Side-chain swaps in a nanobody against an Achromatium SCP2 domain

The target was an SCP2 domain-containing protein from an unclassified Achromatium.

Target sequence: MPYTRSCVSHYLTLPMQLLPQEVRYKIAAQILNMIFHKERNQGDLDFLENHQVRIALADANLDVLITLKNRQIYPITKDETPELTISGTIYDYLLLIAGREDPDTLFFQRRLSMQGDTGLGVHLKNFLAAIDYTTLPLGNFIQPTVNKGLSFYEWLM

Starting nanobody, numbered sequentially along the chain: QVQLVETGGGLVQAGGSLRLSCAASGNISSAIFWGWYRQAPGKQRELVAAIFFFVFILYADSVQGRFTISRDNAKNAVYLQMNSLTPEDTAVYFCNAIVLYRGARGRAYKYWGQGTQVTVSS

Predicted structure:
């Protein structure tokens, strides 16, 4: 196999790796707030209030530490221990957000994994399972971003 | 061999406005990140505003609603309109760009300007 999803993930995350951690964290938090705008405003993420969750992109060696306050997702740039870590590849996160893979399938197959506070982990799993993925802004947001990123790399190659 | 040059800094009274410009010496229409950072004496450099992935705009909380970043691809330039300035905005402001070059096989280059002083007097 000449090219893997890991190689594509590397190219897609290369510019982010040149940014300071603080900037990467702010960008990640903004993306999360946009993706889950409806769910945040409905209170579906309130279980995260004042809790610390790490989101890791295993195939890109990138992560962000976040919390929720007043229904907004904020990055935590201080050196703090996460209460929960969710980990997966960029591709599997994209499949999840696009509604092309069921979250229970991804967790069962260990393509998404969680470590840490069990109660917080159950709440996060329930949140992911309850999302109506057809109402997420993925068709208008994720596909154009991925397509622009791929077109940009193809143009460079 | 891209050089970024900031202009538009200076001395202004509190409540005033300044417009910073950052021009590139080469074609960087492929830049995927344009950012304005600032560094006040004794503080670490912080992001003020950015345009990333061509369409997303990020502002620091301290400048939200007062500062506006914009981009002119034809002029290879990015701008920072700063309104309602306060003494806390006093800093050296730096322009930053991240570019992926075709044929570099995924290489990315980060470019910095030399900075422009903004001083806000009370």

Binding was never measured; all structures and outcomes here were computed predictions.

The first variant changed the binder's phenylalanine 56 to valine and isoleucine 98 to serine. Phe56, in CDR2, had rested on the target's Met34 and Phe141, and Ile98, in CDR3, on its Pro15, Leu18 and Leu19. With these swaps, the binder was predicted to bind far less tightly than the starting design, which remained the current lead. No reliable complex emerged. A small hydroxyl side chain would cover that hydrophobic patch poorly, though the swaps were not separated.

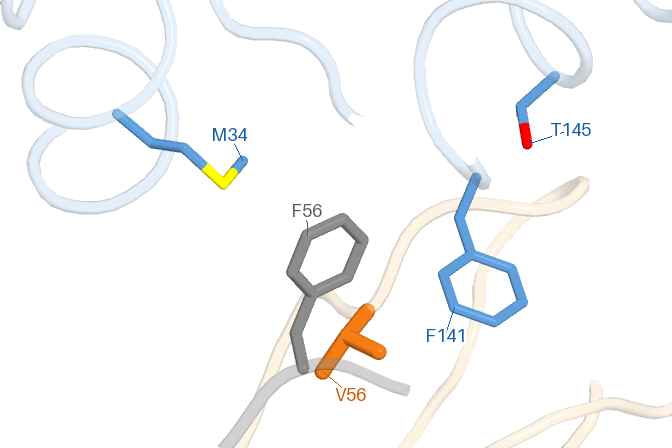
Phenylalanine 56 to valine beside target Met34, Phe141 and Thr145, with the old side chain gray, the new one orange and target residues blue. Dashes in these pictures mark polar contacts in a single prediction; only those that persist from model to model count as bonds in the text.

Next came leucine 100 to methionine and alanine 108 to phenylalanine, both in CDR3. Leu100 had touched the target's Pro15, Phe152 and Leu156, and Ala108 its Leu14. Set against the current lead, this variant was a weaker predicted binder, and its placement was uncertain. The ring may have been too bulky for an alanine's space, or flexible methionine a poorer fit than leucine.

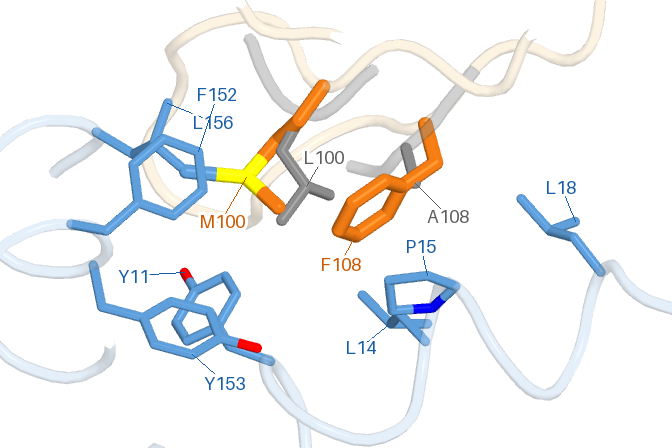
Leucine 100 to methionine and alanine 108 to phenylalanine, near target Leu14, Pro15, Phe152 and Leu156.

Another variant paired phenylalanine 33 to serine with isoleucine 98 to asparagine. Phe33, in CDR1, had shared the target's Leu19 with Ile98. Predicted binding after these swaps was much weaker, with no dependable binding mode. Both put polar groups against a leucine that offers no side-chain hydrogen bonds, which plausibly explained the loss.

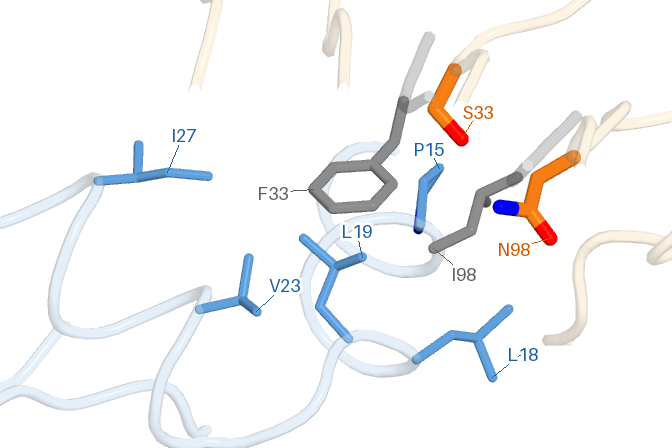
Phenylalanine 33 to serine and isoleucine 98 to asparagine, near target Pro15, Leu18 and Leu19.

Leucine 58 to arginine was tried alone, at a CDR2 position that had lain against the target's Lys26. The predicted consequence for complex formation was a large loss, and the binder could not be placed with confidence. Leucine can pack along the hydrocarbon stem of a lysine, whereas arginine probably brought two positive charges together.

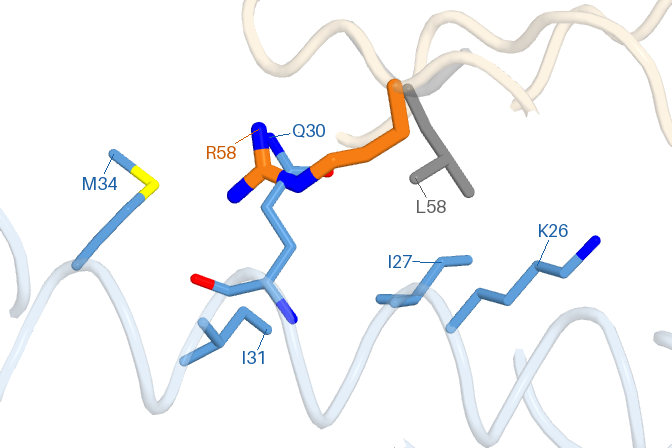
Leucine 58 to arginine, laid onto the earlier design's pose, near target Lys26, Ile27 and Gln30.

Phenylalanine 54 to proline came with isoleucine 98 to valine. Phe54, in CDR2, had no consistent target contact, while Ile98 sat on the Pro15, Leu18 and Leu19 patch. When these went into the binder, predicted affinity fell sharply and no convincing complex remained. Proline may have distorted CDR2, or valine, one carbon shorter than isoleucine, may have underfilled the patch.

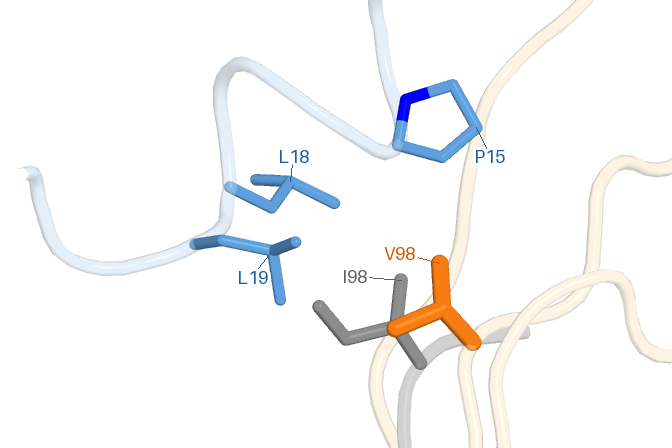
Isoleucine 98 to valine beside target Pro15, Leu18 and Leu19.

The following variant changed phenylalanine 33 to asparagine and isoleucine 98 to serine, again replacing two partners of the target's Leu19. With this pair, the binder appeared in the model to bind far less tightly, and its position was unresolved. Reversing the two polar residues made no evident difference, suggesting that the patch needed hydrophobic cover.

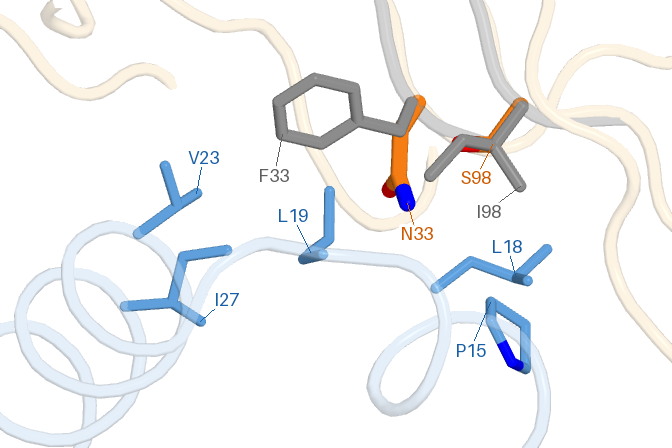
Phenylalanine 33 to asparagine and isoleucine 98 to serine, laid onto the earlier design's pose, near target Pro15, Leu18 and Leu19.

Serine 30 to valine, in CDR1, was combined with glycine 106 to threonine, in CDR3. Ser30 had made no regular contact, and Gly106 only grazed the target's Tyr11 and Leu14. This variant was predicted to be roughly equivalent to the current lead and was not kept. Val30 reached the target's Phe152 and Trp155, and Thr106 its Tyr11 and Leu156, but the binder's Ile98 and Leu100 both lost Pro15. New packing at the edge perhaps just offset that loss.

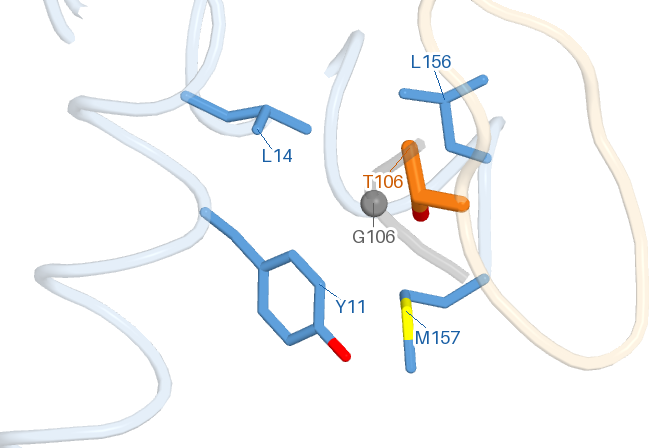
Glycine 106 to threonine beside target Tyr11, Leu14 and Leu156.

Then arginine 105 to glycine and arginine 107 to glutamine were tried in CDR3, where the arginines had brushed the target's Tyr11 and Leu14, respectively. Modelled binding afterwards was about the same, so the current lead stood. Gly105 still skimmed Tyr11, and Gln107 had no lasting contact. These two charges seemed to contribute little.

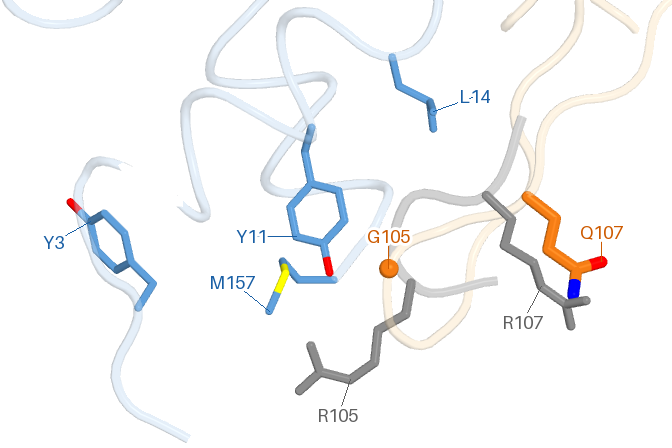
Arginine 105 to glycine and arginine 107 to glutamine, near target Tyr11 and Leu14.

Alanine 104 to proline accompanied lysine 110 to leucine, also in CDR3. Ala104 had no settled contact, while Lys110 lay against the target's Leu18 and hydrogen bonded to its backbone. The predicted effect on complex formation was a gain, and this variant became the current lead. Pro104 only grazed the target's Tyr3, Leu110 barely reached Leu18, the hydrogen bond was gone, and the binder's Phe56 lost Phe141. The contacts did not explain the gain; proline may have stiffened the loop helpfully.

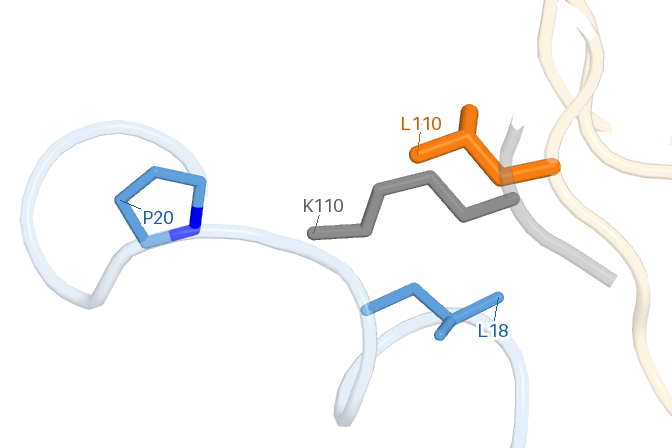
Lysine 110 to leucine beside target Leu18 and Pro20.

On that background, phenylalanine 56 to valine was paired with tyrosine 101 to aspartate. Phe56 now lay on the target's Ile31 and Met34, and Tyr101, in CDR3, hydrogen bonded through its backbone to the target's Tyr11. When these swaps went in, predicted affinity rose, and both were carried forward. Val56 kept both contacts and added Gln30, while Asp101 retained the backbone bond, which needs no particular side chain.

Elsewhere, the binder's Phe33 gained Val23, Phe52 gained Met16 and Val55 gained Phe141. Its Phe53 lost Ile31, Leu100 lost Tyr11, and Ile57 lost a backbone hydrogen bond to Gln30. A compact valine may have let CDR2 settle differently against the target helix, though aspartate could have contributed. In hindsight, Ser98 looked the likelier problem in the first variant.

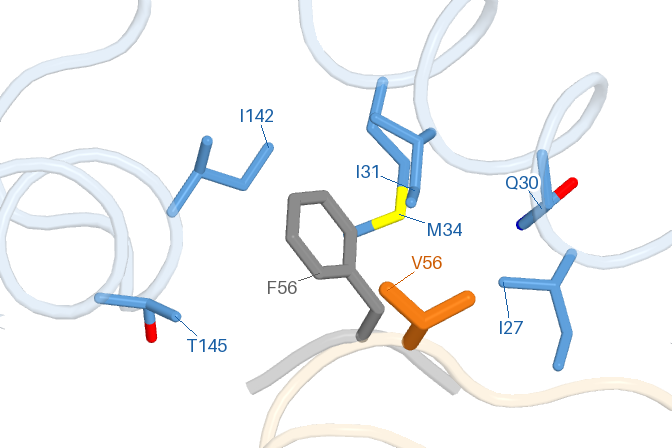
Phenylalanine 56 to valine beside target Gln30, Ile31 and Met34.

Isoleucine 98 to methionine was then tried with glycine 106 to tyrosine. Ile98 still covered the target's Pro15, Leu18 and Leu19, and Gly106 lightly touched Tyr11 and Leu14. With these swaps, the binder was expected to bind less tightly than the current lead. Met98 kept the same partners, and Tyr106 contacted Tyr11, Leu14 and Pro15 and hydrogen bonded to the Tyr11 backbone. However, the binder's Val56 lost Met34 and Ala108 lost Leu14. The new ring may have displaced existing packing, or methionine may have fitted less snugly than branched isoleucine.

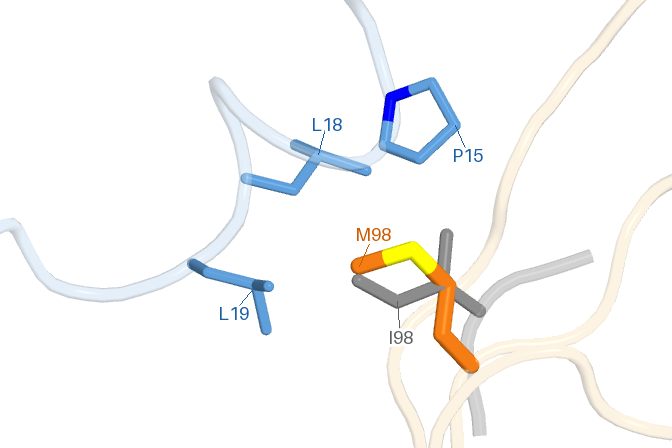
Isoleucine 98 to methionine beside target Pro15, Leu18 and Leu19.

In CDR2, phenylalanine 52 to tryptophan was combined with valine 56 to alanine. Phe52 had contacted the target's Met16 and Ile27, and Val56 its Gln30, Ile31 and Met34. Against the current lead, this variant was a far weaker predicted binder, without a trustworthy placement. Tryptophan could have crowded one site while alanine left the other underfilled.

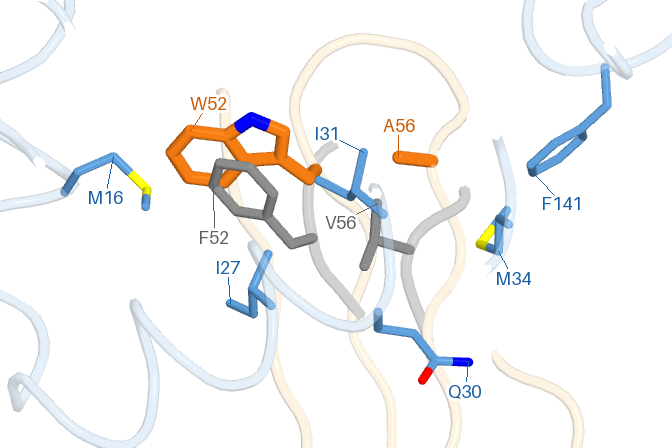
Phenylalanine 52 to tryptophan and valine 56 to alanine, near target Met16, Ile27, Gln30, Ile31 and Met34.

Leucine 58 to isoleucine was made alone, with Leu58 by then touching the target's Lys26, Ile27 and Gln30. Predicted binding after this swap was stronger, making it the current lead. Ile58 kept all those contacts, and the binder's framework Asp61 gained a salt bridge to Lys26. Moving the side-chain branch nearer the backbone may have let the charges meet, which also fitted the poor showing of arginine here.

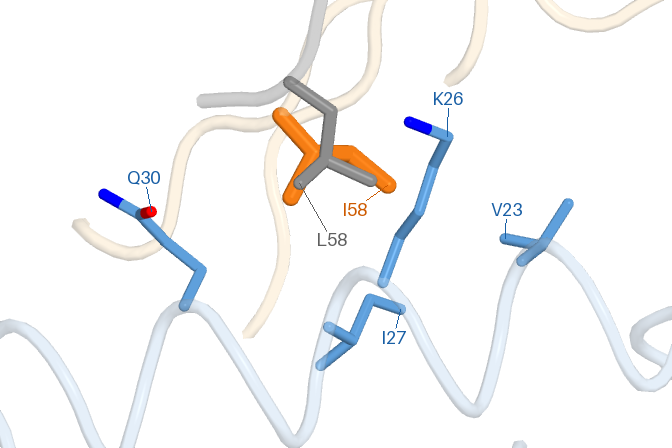
Leucine 58 to isoleucine beside target Lys26, Ile27 and Gln30.

Phenylalanine 53 to leucine, in CDR2, came with arginine 102 to proline, in CDR3. Phe53 had rested on the target's Phe152, while Arg102 lay against Trp155 and hydrogen bonded to its backbone. The computed result for complex formation was a gain, and both swaps joined the current lead. Leu53 moved to the target's Thr145, and Pro102 just brushed Tyr11, leaving Trp155. The contacts offered no clear explanation, although proline might have favored the bound loop shape, or leucine might have fitted more easily.

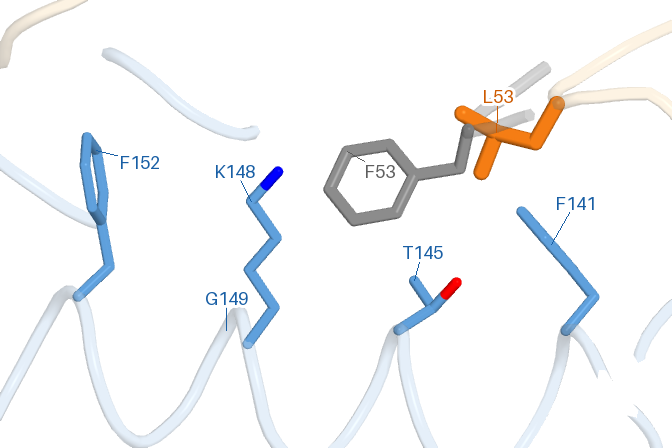
Phenylalanine 53 to leucine beside target Thr145 and Phe152.

Leucine 53 to methionine was paired with glycine 103 to threonine. Leu53 had touched the target's Thr145, and Gly103, in CDR3, had made a backbone hydrogen bond to Tyr11. When these were put in, predicted affinity roughly held, and the current lead was retained. Met53 stayed on Thr145, while Thr103 lost the bond and merely grazed Tyr11. Position 53 seemed to accept either aliphatic chain, and that bond was apparently dispensable.

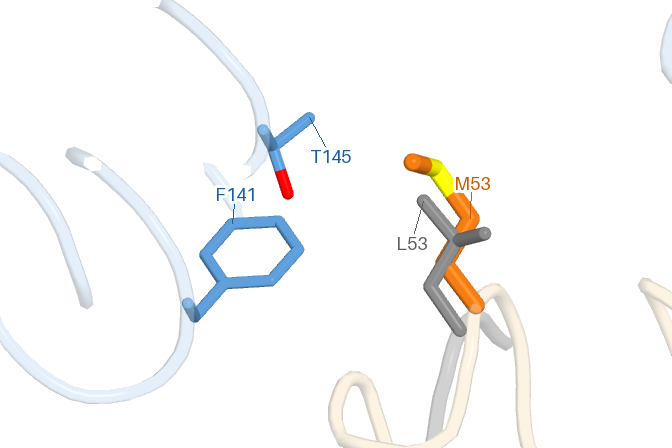
Leucine 53 to methionine beside target Phe141 and Thr145.

Valine 56 to tyrosine was a single swap at the residue covering the target's Gln30, Ile31 and Met34. With tyrosine, the binder was predicted to bind far less tightly. Tyr56 kept Met34 and reached the target's Ile142 but left Gln30 and Ile31, and the binder's Gly103 lost its bond to Tyr11. Phenylalanine had been accommodated earlier, so the added hydroxyl, or a ring in the now altered interface, probably disturbed the fit.

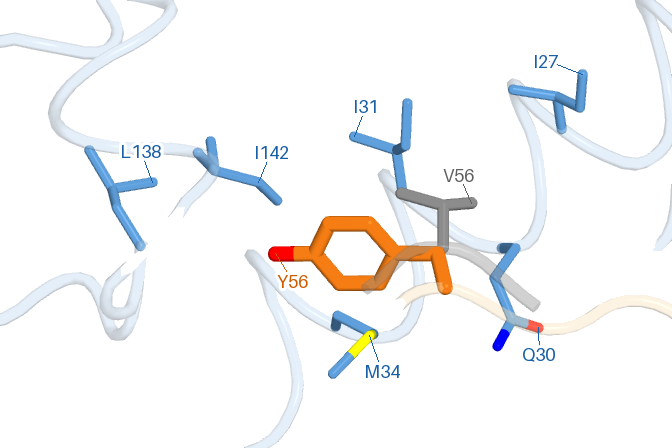
Valine 56 to tyrosine beside target Gln30, Ile31, Met34 and Ile142.

Valine 56 to alanine was combined with glycine 103 to alanine. Val56 had sat on the target's Gln30, Ile31 and Met34, and the Gly103 backbone had bonded to Tyr11. This variant was a weaker predicted binder than the current lead. Ala103 kept the bond, but Ala56 scarcely reached its partners. Lost packing at 56 was the likelier cause, though it was not isolated.

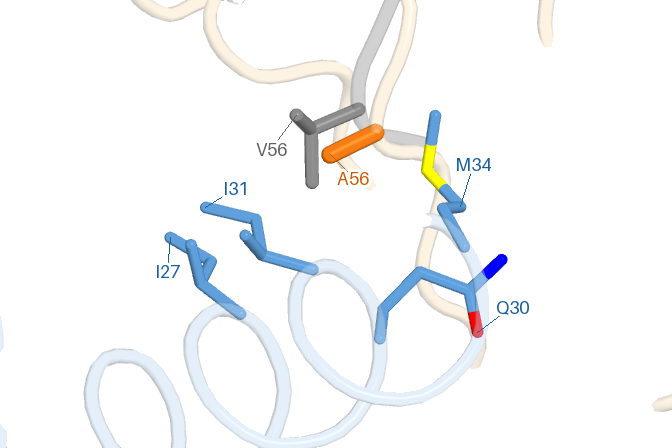
Valine 56 to alanine beside target Gln30, Ile31 and Met34.

The best design overall was therefore the lead carrying Leu53, Val56, Ile58, Asp101, Pro102, Pro104 and Leu110. It was predicted to bind far better than the start, with a confidently modelled interface.

Final sequence: QVQLVETGGGLVQAGGSLRLSCAASGNISSAIFWGWYRQAPGKQRELVAAIFLFVVIIYADSVQGRFTISRDNAKNAVYLQMNSLTPEDTAVYFCNAIVLDPGPRGRAYLYWGQGTQVTVSS

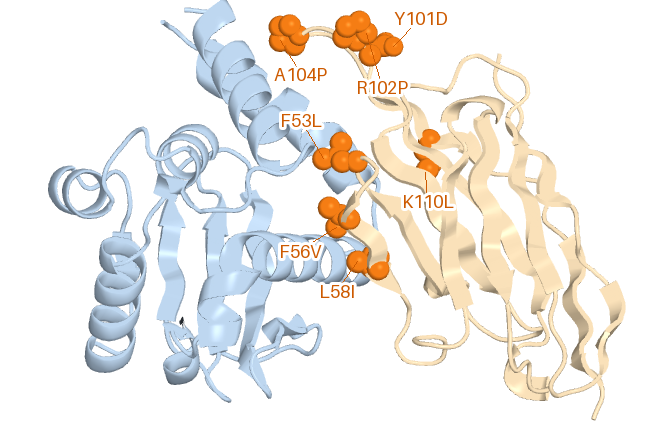
The whole final complex, with the target pale blue, the binder pale orange and side chains that differ from the start as orange spheres.

For this target, the predictions favored closely fitted hydrophobic side chains on a largely helical surface. The binder's Ile98 covered the target's Pro15, Leu18 and Leu19, and Phe33 covered Leu19, Val23 and Ile27. Every variant replacing Ile98 did worse, though always alongside another swap. In CDR2, the favored arrangement put phenylalanine at 52 against Met16, Ile27 and Ile31, valine at 55 against Met34 and Phe141, valine at 56 against Gln30, Ile31 and Met34, and leucine or methionine at 53 against Thr145. The target's Lys26 was best served by isoleucine at 58 with acidic Asp61 nearby.

In CDR3, the predictions favored Leu100 on the target's Tyr11, Leu14 and Pro15, a small Ala108 on Leu14, backbone hydrogen bonding to Tyr11, and a loop with prolines at 102 and 104, the latter ending up against Leu156. The arginines at 105 and 107 seemed optional. The predictions argued against polar residues at 33 and 98, positive charge at 58, tyrosine or alanine at 56 and, less certainly, larger side chains at 52 and 108.